A small hydrophobic patch bordered by acidic residues poses a chemical problem: a binder must bury nonpolar surface without leaving nearby charges and backbone groups short of partners. Here the patch belongs to a bacterial helix-turn-helix domain-containing protein, and the binder is an antibody Fv. All structures and binding effects below come from computation, and none is a laboratory measurement.

Target sequence: MAVSPFDNYLDLVEAARILRIHPQSLRRLIKQKKIPAVLFAGKYLIERDKLEMFKANYDPRPGRKPIRRLL

Starting heavy and light chains: VH: QVQLVQSGAEVKKPGASVKVSCRASGYNFLDYLMSWVRQAPGQGLEWMGWIAAELGLYDYSQKLQGRVTMTTDTSTNTVYMELRTLQSDDTAVYYCARVQLIRSGSRFFLVMDVWGQGTTVTVSS VL: DVVMTQSPLSLPVTLGQPASISCRSSQSLLFSDGINNLNWFQQGPGQSPRRLIYKASERASGVPDRFSGSGSGTDFTLKISRVEAEDVGVYYCMQLFQLPFTFGGGTKVEIK

A model of the two together, with the target as the first chain:
């Protein structure tokens, strides 16, 4: 039973929290087309299953900044 | 100012199709969804479906599935609703209504805020 | 589907007196963060609907403060503190919580 189509989407902040990275790092990955996202109402929306797929295949890369802390 | 202006009244015979337009102005068309709601004479409001073409998102009520198509033309900021295989009980006023996606706390939240003037569709033999 | 039930169906009110309209949903409209996705609309005679209330209690821009919404979960109320002549019409509650989105049956407010 579908509750809302937006239940399948995450905003930038929540998606970054799940990946344990800073939101600006996630924005950079989106702009580099390394993770798919849709721009709607000035906000990136990331599909939940695509985020989980990215997370499962994520590996550290040179220059990647560590997650500082969640507020 | 935000406006939704709909096409004029239509008279159709059973079995025909109708395509109603809804032209948006005064806001960024691509930042909102558009819903369609109808109201039979003397009756309440019935949600028909919605579209956000930028998200590849459209949902139609189960009652109308297979008979309704909603499309957009971003060059004219216009949404279309086409209802096929018309029956007499499709006689109604058809409204477009803008839906806003709001961030509230940790969730996305929906508000239906601006309505078109309505389009009367009469289906008679 | 979420069934929305309004009462009363018809509400004759003396000008200047309060009015109260009930809306009950067949399941809770309360999100886990404490927000209810319940909306109220007003439809004047021969007019399209206009927004009044969202999130059960938040007045939309341009709506007079004589309108207020309250309630949570399954039980919601729209109140007009002092009915004015322009308040005549049919009032609908609507849930935008779960597809398909559904309206209450309407409450007709009349001056008597």
């Amino acid at each position: 039973m579908a509750v809302s189509p937006f239940d399948n989407y995450l905003d930038l902040v929540e998606a970054a929290r799940i990946l344990r990275i800073h939101p600006q790092s996630l924005r950079r990955l989106i702009k580099q087309k390394k993770i798919p996202a849709v721009l709607f109402a000035g906000k990136y929306l990331i599909e939940r299953d695509k985020l989980e797929m990215f997370k499962a295949n994520y590996d550290p890369r040179p220059g990647r900044k560590p997650i500082r802390r969640l507020l | 100012q935000v406006q939704l202006v709909q096409s004029g009244a239509e008279v159709k015979k059973p079995g025909a199709s109708v395509k109603v337009s809804c032209r948006a102005s005064g806001y960024n068309f691509l930042d909102y969804l558009m819903s369609w709601v109808r109201q039979a004479p003397g009756q309440g409001l019935e949600w028909m479906g919605w579209i956000a073409a930028e998200l590849g998102l459209y949902d139609y009520s189960q009652k109308l599935q297979g008979r309704v198509t909603m499309t957009t033309d971003t060059s004219t900021n216009t949404v279309y609703m086409e209802l096929r295989t018309l029956q007499s009980d499709d006689t109604a006023v058809y409204y477009c209504a803008r839906v806003q996606l709001i961030r509230s706390g940790s969730r996305f939240f929906l508000v239906m805020d601006v309505w078109g003037q309505g389009t009367t569709v009469t289906v008679s033999s | 589907d979420v069934v929305m039930t309004q009462s009363p169906l018809s509400l004759p009110v003396t000008l200047g007196q309060p009015a109260s309209i009930s809306c009950r949903s067949s399941q809770s409209l309360l999100f886990s963060d404490g927000i209810n996705n319940l909306n109220w609309f007003q439809q004047g005679p021969g007019q399209s609907p206009r927004r009044l209330i969202y999130k059960a209690s938040e007045r939309a821009s341009g709506v007079p403060d004589r309108f207020s919404g309250s309630g949570s979960g399954t039980d919601f109320t729209l109140k007009i503190s002092r009915v004015e002549a322009e308040d005549v019409g049919v009032y609908y509650c609507m849930q935008l919580f779960q597809l398909p989105f559904t309206f209450g049956g309407g409450t007709k407010v009349e001056i008597k």

Numbering runs sequentially along each chain. Antibody residues are marked heavy or light, and unmarked residues belong to the target. The site joins helical P5, F6 and E14 with strand residues V38, F40 and L45 and loop residues including Y9, D11 and A41.

## Candidate 1

Heavy L33D replaces a CDR-H1 leucine that rests against F6 and F40. Computed binding goes down, and the model cannot place the antibody reliably. A carboxylate beside two aromatic rings would probably lose water without gaining a partner.

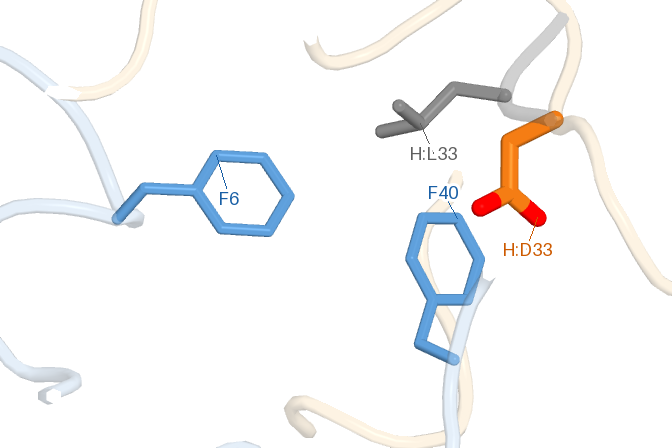
Heavy L33D is overlaid on the earlier pose near F6 and F40, with old side chains gray, new ones orange and target residues blue throughout the close-ups. Each close-up shows one of several predicted models, with close polar atoms joined by dashes; only those that persist from model to model count as bonds in the text.

## Candidate 2

Heavy D31L, Y32N, L33M and E54P come together. Heavy D31 hydrogen-bonds to the A41 backbone and heavy L33 meets F6 and F40, while heavy Y32 and E54 graze F40 and V38, respectively. This is a poorer predicted binder, with an uncertain pose. Leucine cannot supply a side-chain hydrogen bond and proline restricts the backbone, but neither can be singled out.

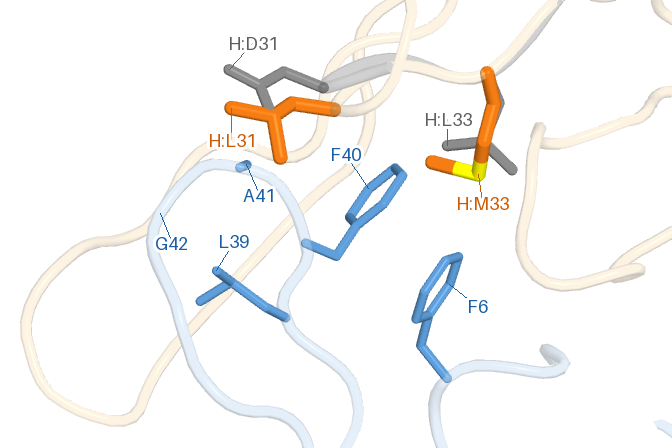
Heavy D31L and L33M are superimposed on the earlier pose beside F6, F40 and A41.

## Candidate 3

Heavy Y32I, W50Y and L57W accompany light L99V. Heavy W50 and L57 cover P5 and F6, light L99 touches P5, and heavy Y32 skims F40. The set is predicted to diminish binding, and no dependable pose emerges. Resizing three side chains around P5 may spoil their fit.

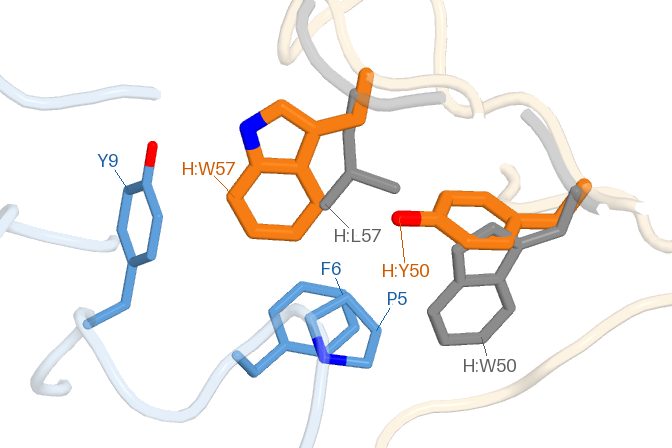
Heavy L57W and W50Y are shown with P5, F6 and Y9.

## Candidate 4

Heavy R103K alters a CDR-H3 arginine that forms a salt bridge with D11. The modelled interface improves, making this the running best. Lysine keeps the bridge and also touches K43, while heavy L101 reaches L45. Its slimmer tip may let the loop settle more closely.

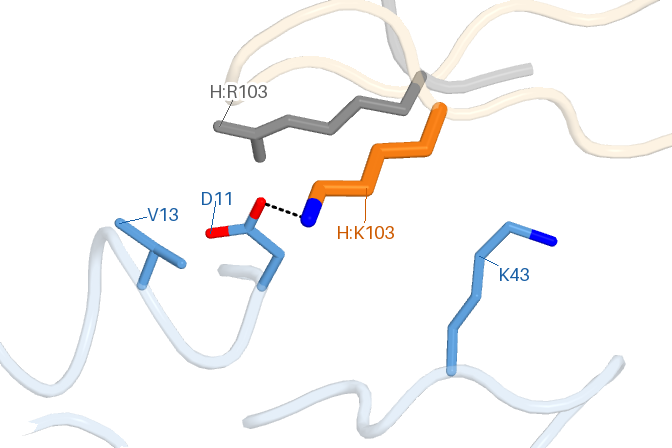
Heavy R103K appears beside D11, V13 and K43.

## Candidate 5

The substitutions are heavy L33F, L55F and D59N. Heavy L33 and L55 both contact F6 and F40, the latter also V38, and heavy D59 has no regular partner. The candidate is inferior by the score, and its placement is unresolved. Two added rings may crowd an already aromatic patch.

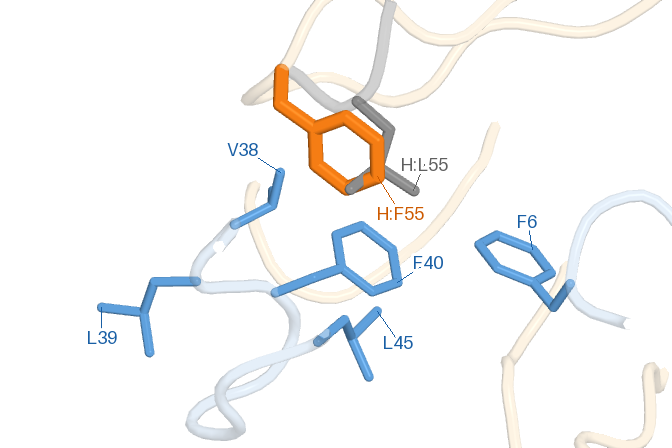
Heavy L55F is drawn with F6, V38, F40 and L45.

## Candidate 6

Heavy D31K reverses the charge of the residue bonded to the A41 backbone, and heavy L55F again enlarges the leucine over F6, V38 and F40. Computed binding falls sharply, leaving the pose in doubt. A lost hydrogen bond, crowding or both could be responsible.

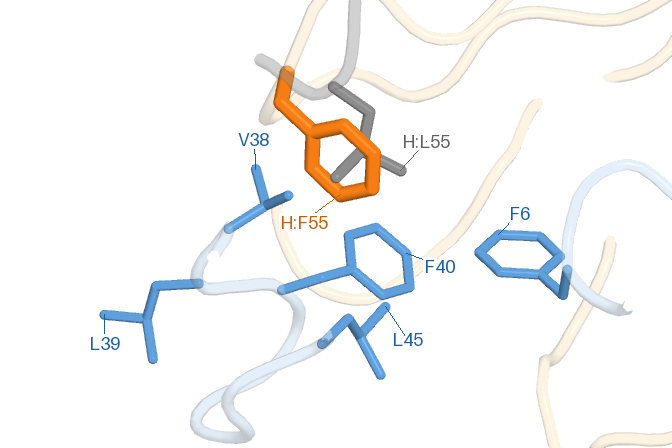
Heavy L55F is seen among F6, V38, L39, F40 and L45.

## Candidate 7

Heavy L30Y and L57Y join light F97I and L99R. The old residues, in that order, brush F40 and lie against F6, V3 and P5. The modelled interface deteriorates badly, with no trustworthy pose. Extra bulk near F6 and a charge beside P5 are plausible, unseparated causes.

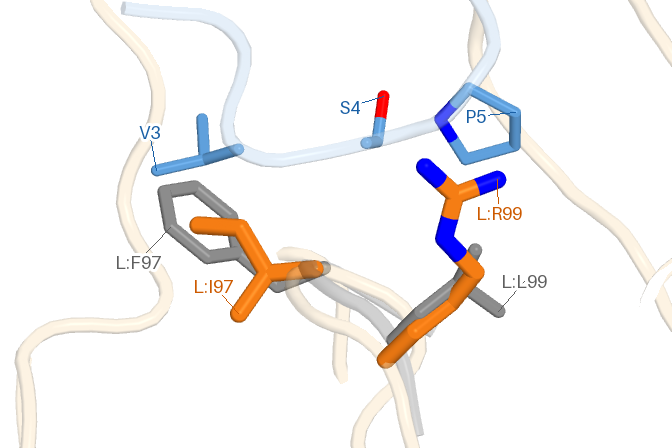
Light F97I and L99R are overlaid on the earlier pose near V3, S4 and P5.

## Candidate 8

Heavy F108W comes with light F31V, Q98H and L99S. Heavy F108 contacts L10, D11 and L45, light Q98 meets V3, light L99 meets P5, and light F31 has no lasting contact. The combination is predicted to boost binding and becomes the running best.

Heavy W108 lies against F6, D11, K43 and L45 and hydrogen-bonds to the Y9 backbone, and heavy K103 gains a salt bridge with E14. The light chain loosens its hold: light H98 and S99 only graze A2, light V31 remains unengaged, and light F97 leaves V3. Tryptophan's broad ring and NH donor offer a likely explanation, although that substitution is not tested alone.

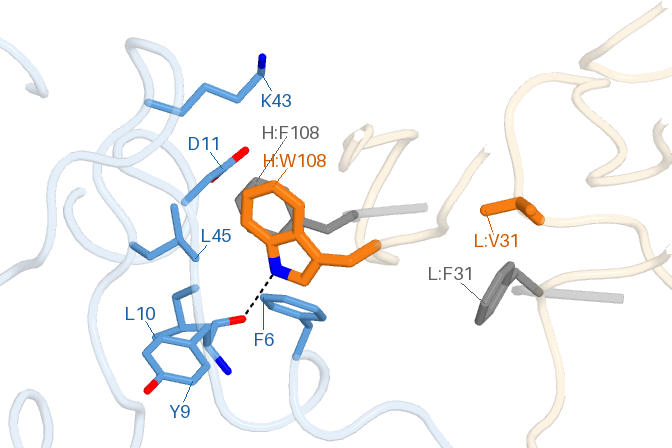
Heavy F108W and light F31V are shown with target residues including F6, Y9, D11 and L45.

## Candidate 9

Heavy W50A removes a ring from P5 and F6, while heavy K103I replaces the lysine that touches D11 and pairs with E14. Computed binding is essentially unchanged, so the running best stands.

The pose shifts. Heavy A50 loses touch with the target, heavy I103 contacts Y9, L10, D11 and L45, and heavy L55 trades F6 for Y9, including a backbone hydrogen bond. The heavy W108 bond to Y9 and a salt bridge between heavy R107 and D7 disappear. New nonpolar contacts may offset these losses.

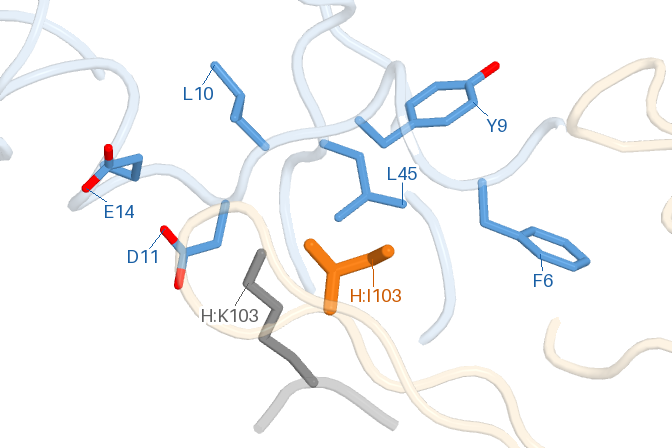
Heavy K103I is drawn near Y9, L10, D11, E14 and L45.

## Candidate 10

Heavy L55N, Y58N and L110Y are combined with light S99R. Heavy L55 covers F6, V38 and F40, heavy L110 meets F6, light S99 skims A2, and heavy Y58 has no consistent contact. The result is a much poorer predicted binder that cannot be positioned with confidence. Polar groups introduced around F6 may be costly to bury.

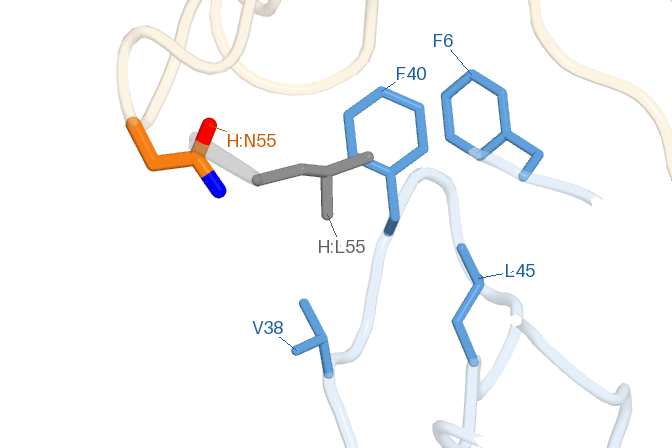
Heavy L55N is superimposed on the earlier pose with F6, V38, F40 and L45.

## Candidate 11

Heavy E54L, light L29V and light F97H change three residues that lack persistent target contacts in the running best. Computed binding goes up, and all three are carried forward. Heavy L54 now rests on V38 and F40, whereas light H97 just brushes A2 and light V29 stays unengaged. Covering more of the hydrophobic strand is the likeliest source of the gain, though it is not isolated.

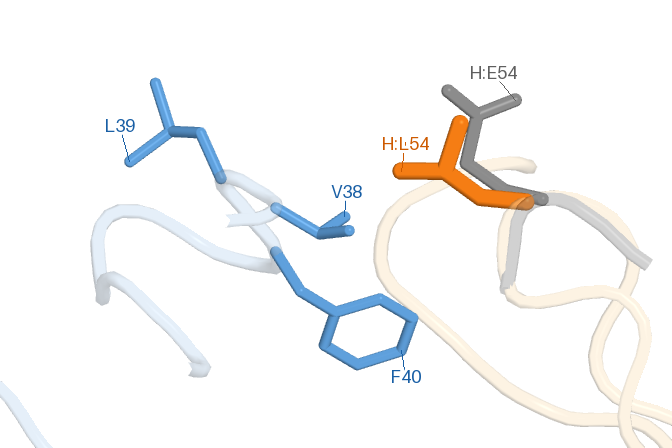
Heavy E54L appears alongside V38, L39 and F40.

## Candidate 12

Heavy D31Y, L57F and R107I accompany light S99Y. Heavy D31 bonds to the A41 backbone, heavy L57 covers P5 and F6, heavy R107 pairs with D7, and light S99 grazes A2. By the score, this candidate is far inferior.

Heavy Y31 bonds to A41 through its own backbone, heavy F57 retains only P5, and heavy I107 and light Y99 find no stable partner. Heavy W50 also loses F6, and heavy L55 loses L45. Thinner coverage of F6 and the missing salt bridge probably outweigh new contacts with A41 and K43.

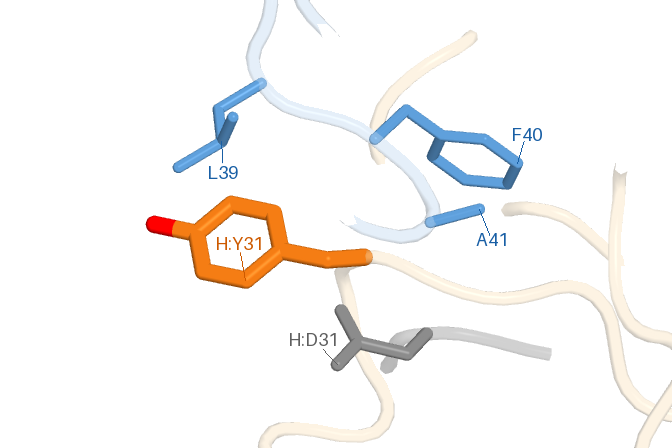
Heavy D31Y is shown beside L39, F40 and A41.

## Candidate 13

Heavy L57P changes the CDR-H2 leucine lying over P5 and F6. This single substitution is predicted to diminish binding greatly. Proline holds neither contact, probably because it has less reach, and it may also distort the loop.

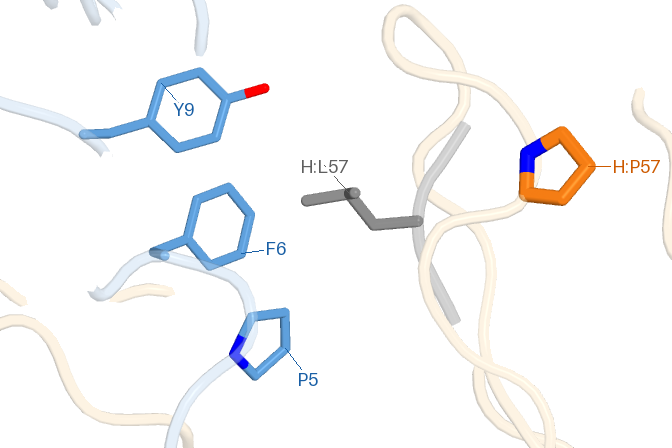
Heavy L57P is drawn with P5, F6 and Y9.

## Candidate 14

Heavy I102M and S104A affect two CDR-H3 residues with no sustained target contact. The pair yields a better predicted binder and a new running best. Neither new side chain engages the target, so contacts do not explain the gain.

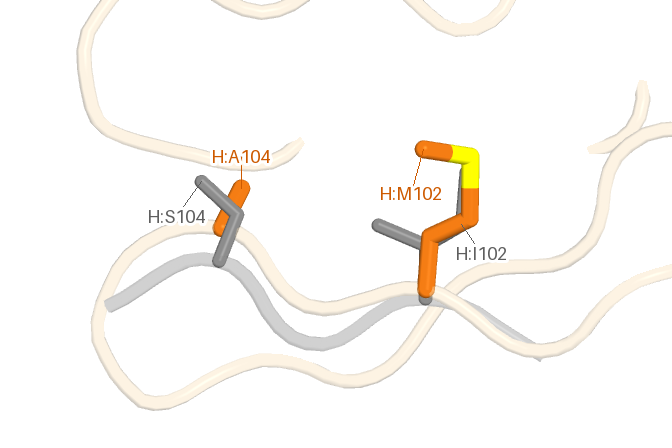
Heavy I102M and S104A are shown, with no target residue near enough to draw.

## Candidate 15

Heavy L55I moves the branch point of a side chain touching F6, V38, F40 and L45. Computed binding holds about level, and leucine is retained. Isoleucine keeps F6 and F40 but gives up V38 and L45, while heavy W108 picks up K43. Preserving the two aromatic contacts may be enough.

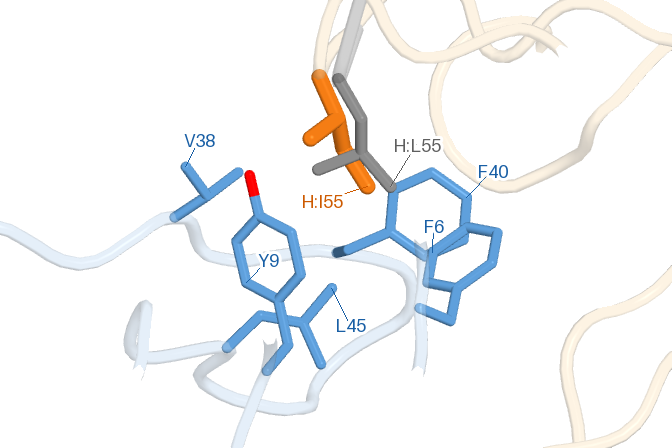
Heavy L55I sits among F6, Y9, V38, F40 and L45.

## The resulting design

Candidate 14 is the best overall, a far better predicted binder than the start, although confidence in its interface is only moderate. It carries heavy E54L, I102M, R103K, S104A and F108W, with light L29V, F31V, F97H, Q98H and L99S.

Final heavy and light chains: VH: QVQLVQSGAEVKKPGASVKVSCRASGYNFLDYLMSWVRQAPGQGLEWMGWIAALLGLYDYSQKLQGRVTMTTDTSTNTVYMELRTLQSDDTAVYYCARVQLMKAGSRWFLVMDVWGQGTTVTVSS VL: DVVMTQSPLSLPVTLGQPASISCRSSQSVLVSDGINNLNWFQQGPGQSPRRLIYKASERASGVPDRFSGSGSGTDFTLKISRVEAEDVGVYYCMQLHHSPFTFGGGTKVEIK

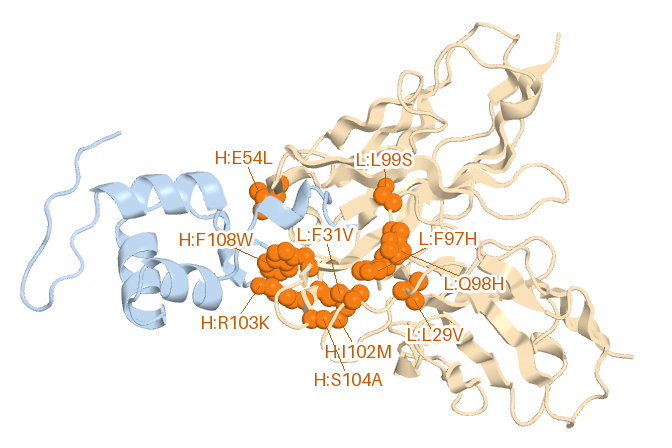
The whole final complex shows the target in pale blue and the antibody in pale orange, with side chains that differ from the start as orange spheres.

## What the target wants

The predictions favor a heavy-chain surface that encloses F6 and F40 with nonpolar side chains. Heavy L33, L55 and L101 touch both rings, heavy W50, L57 and L110 add to the cover on F6, and heavy L54 spans V38 and F40. Isoleucine serves about as well as leucine at heavy 55.

At the rim, they favor heavy W108, which combines hydrophobic contact with a hydrogen bond to the Y9 backbone, heavy D31 at the A41 backbone, and heavy K103 pairing with D11 and E14. Lysine outperforms arginine there, although isoleucine together with heavy W50A scores similarly in a shifted pose. The light chain contributes little direct contact.

The clearest things to avoid are aspartate at heavy 33 and proline at heavy 57. With less certainty, because the substitutions come in groups, the predictions also disfavor aromatic rings at heavy 33, 55 or 57, polar groups against F6, replacement of heavy D31, and arginine at light 99.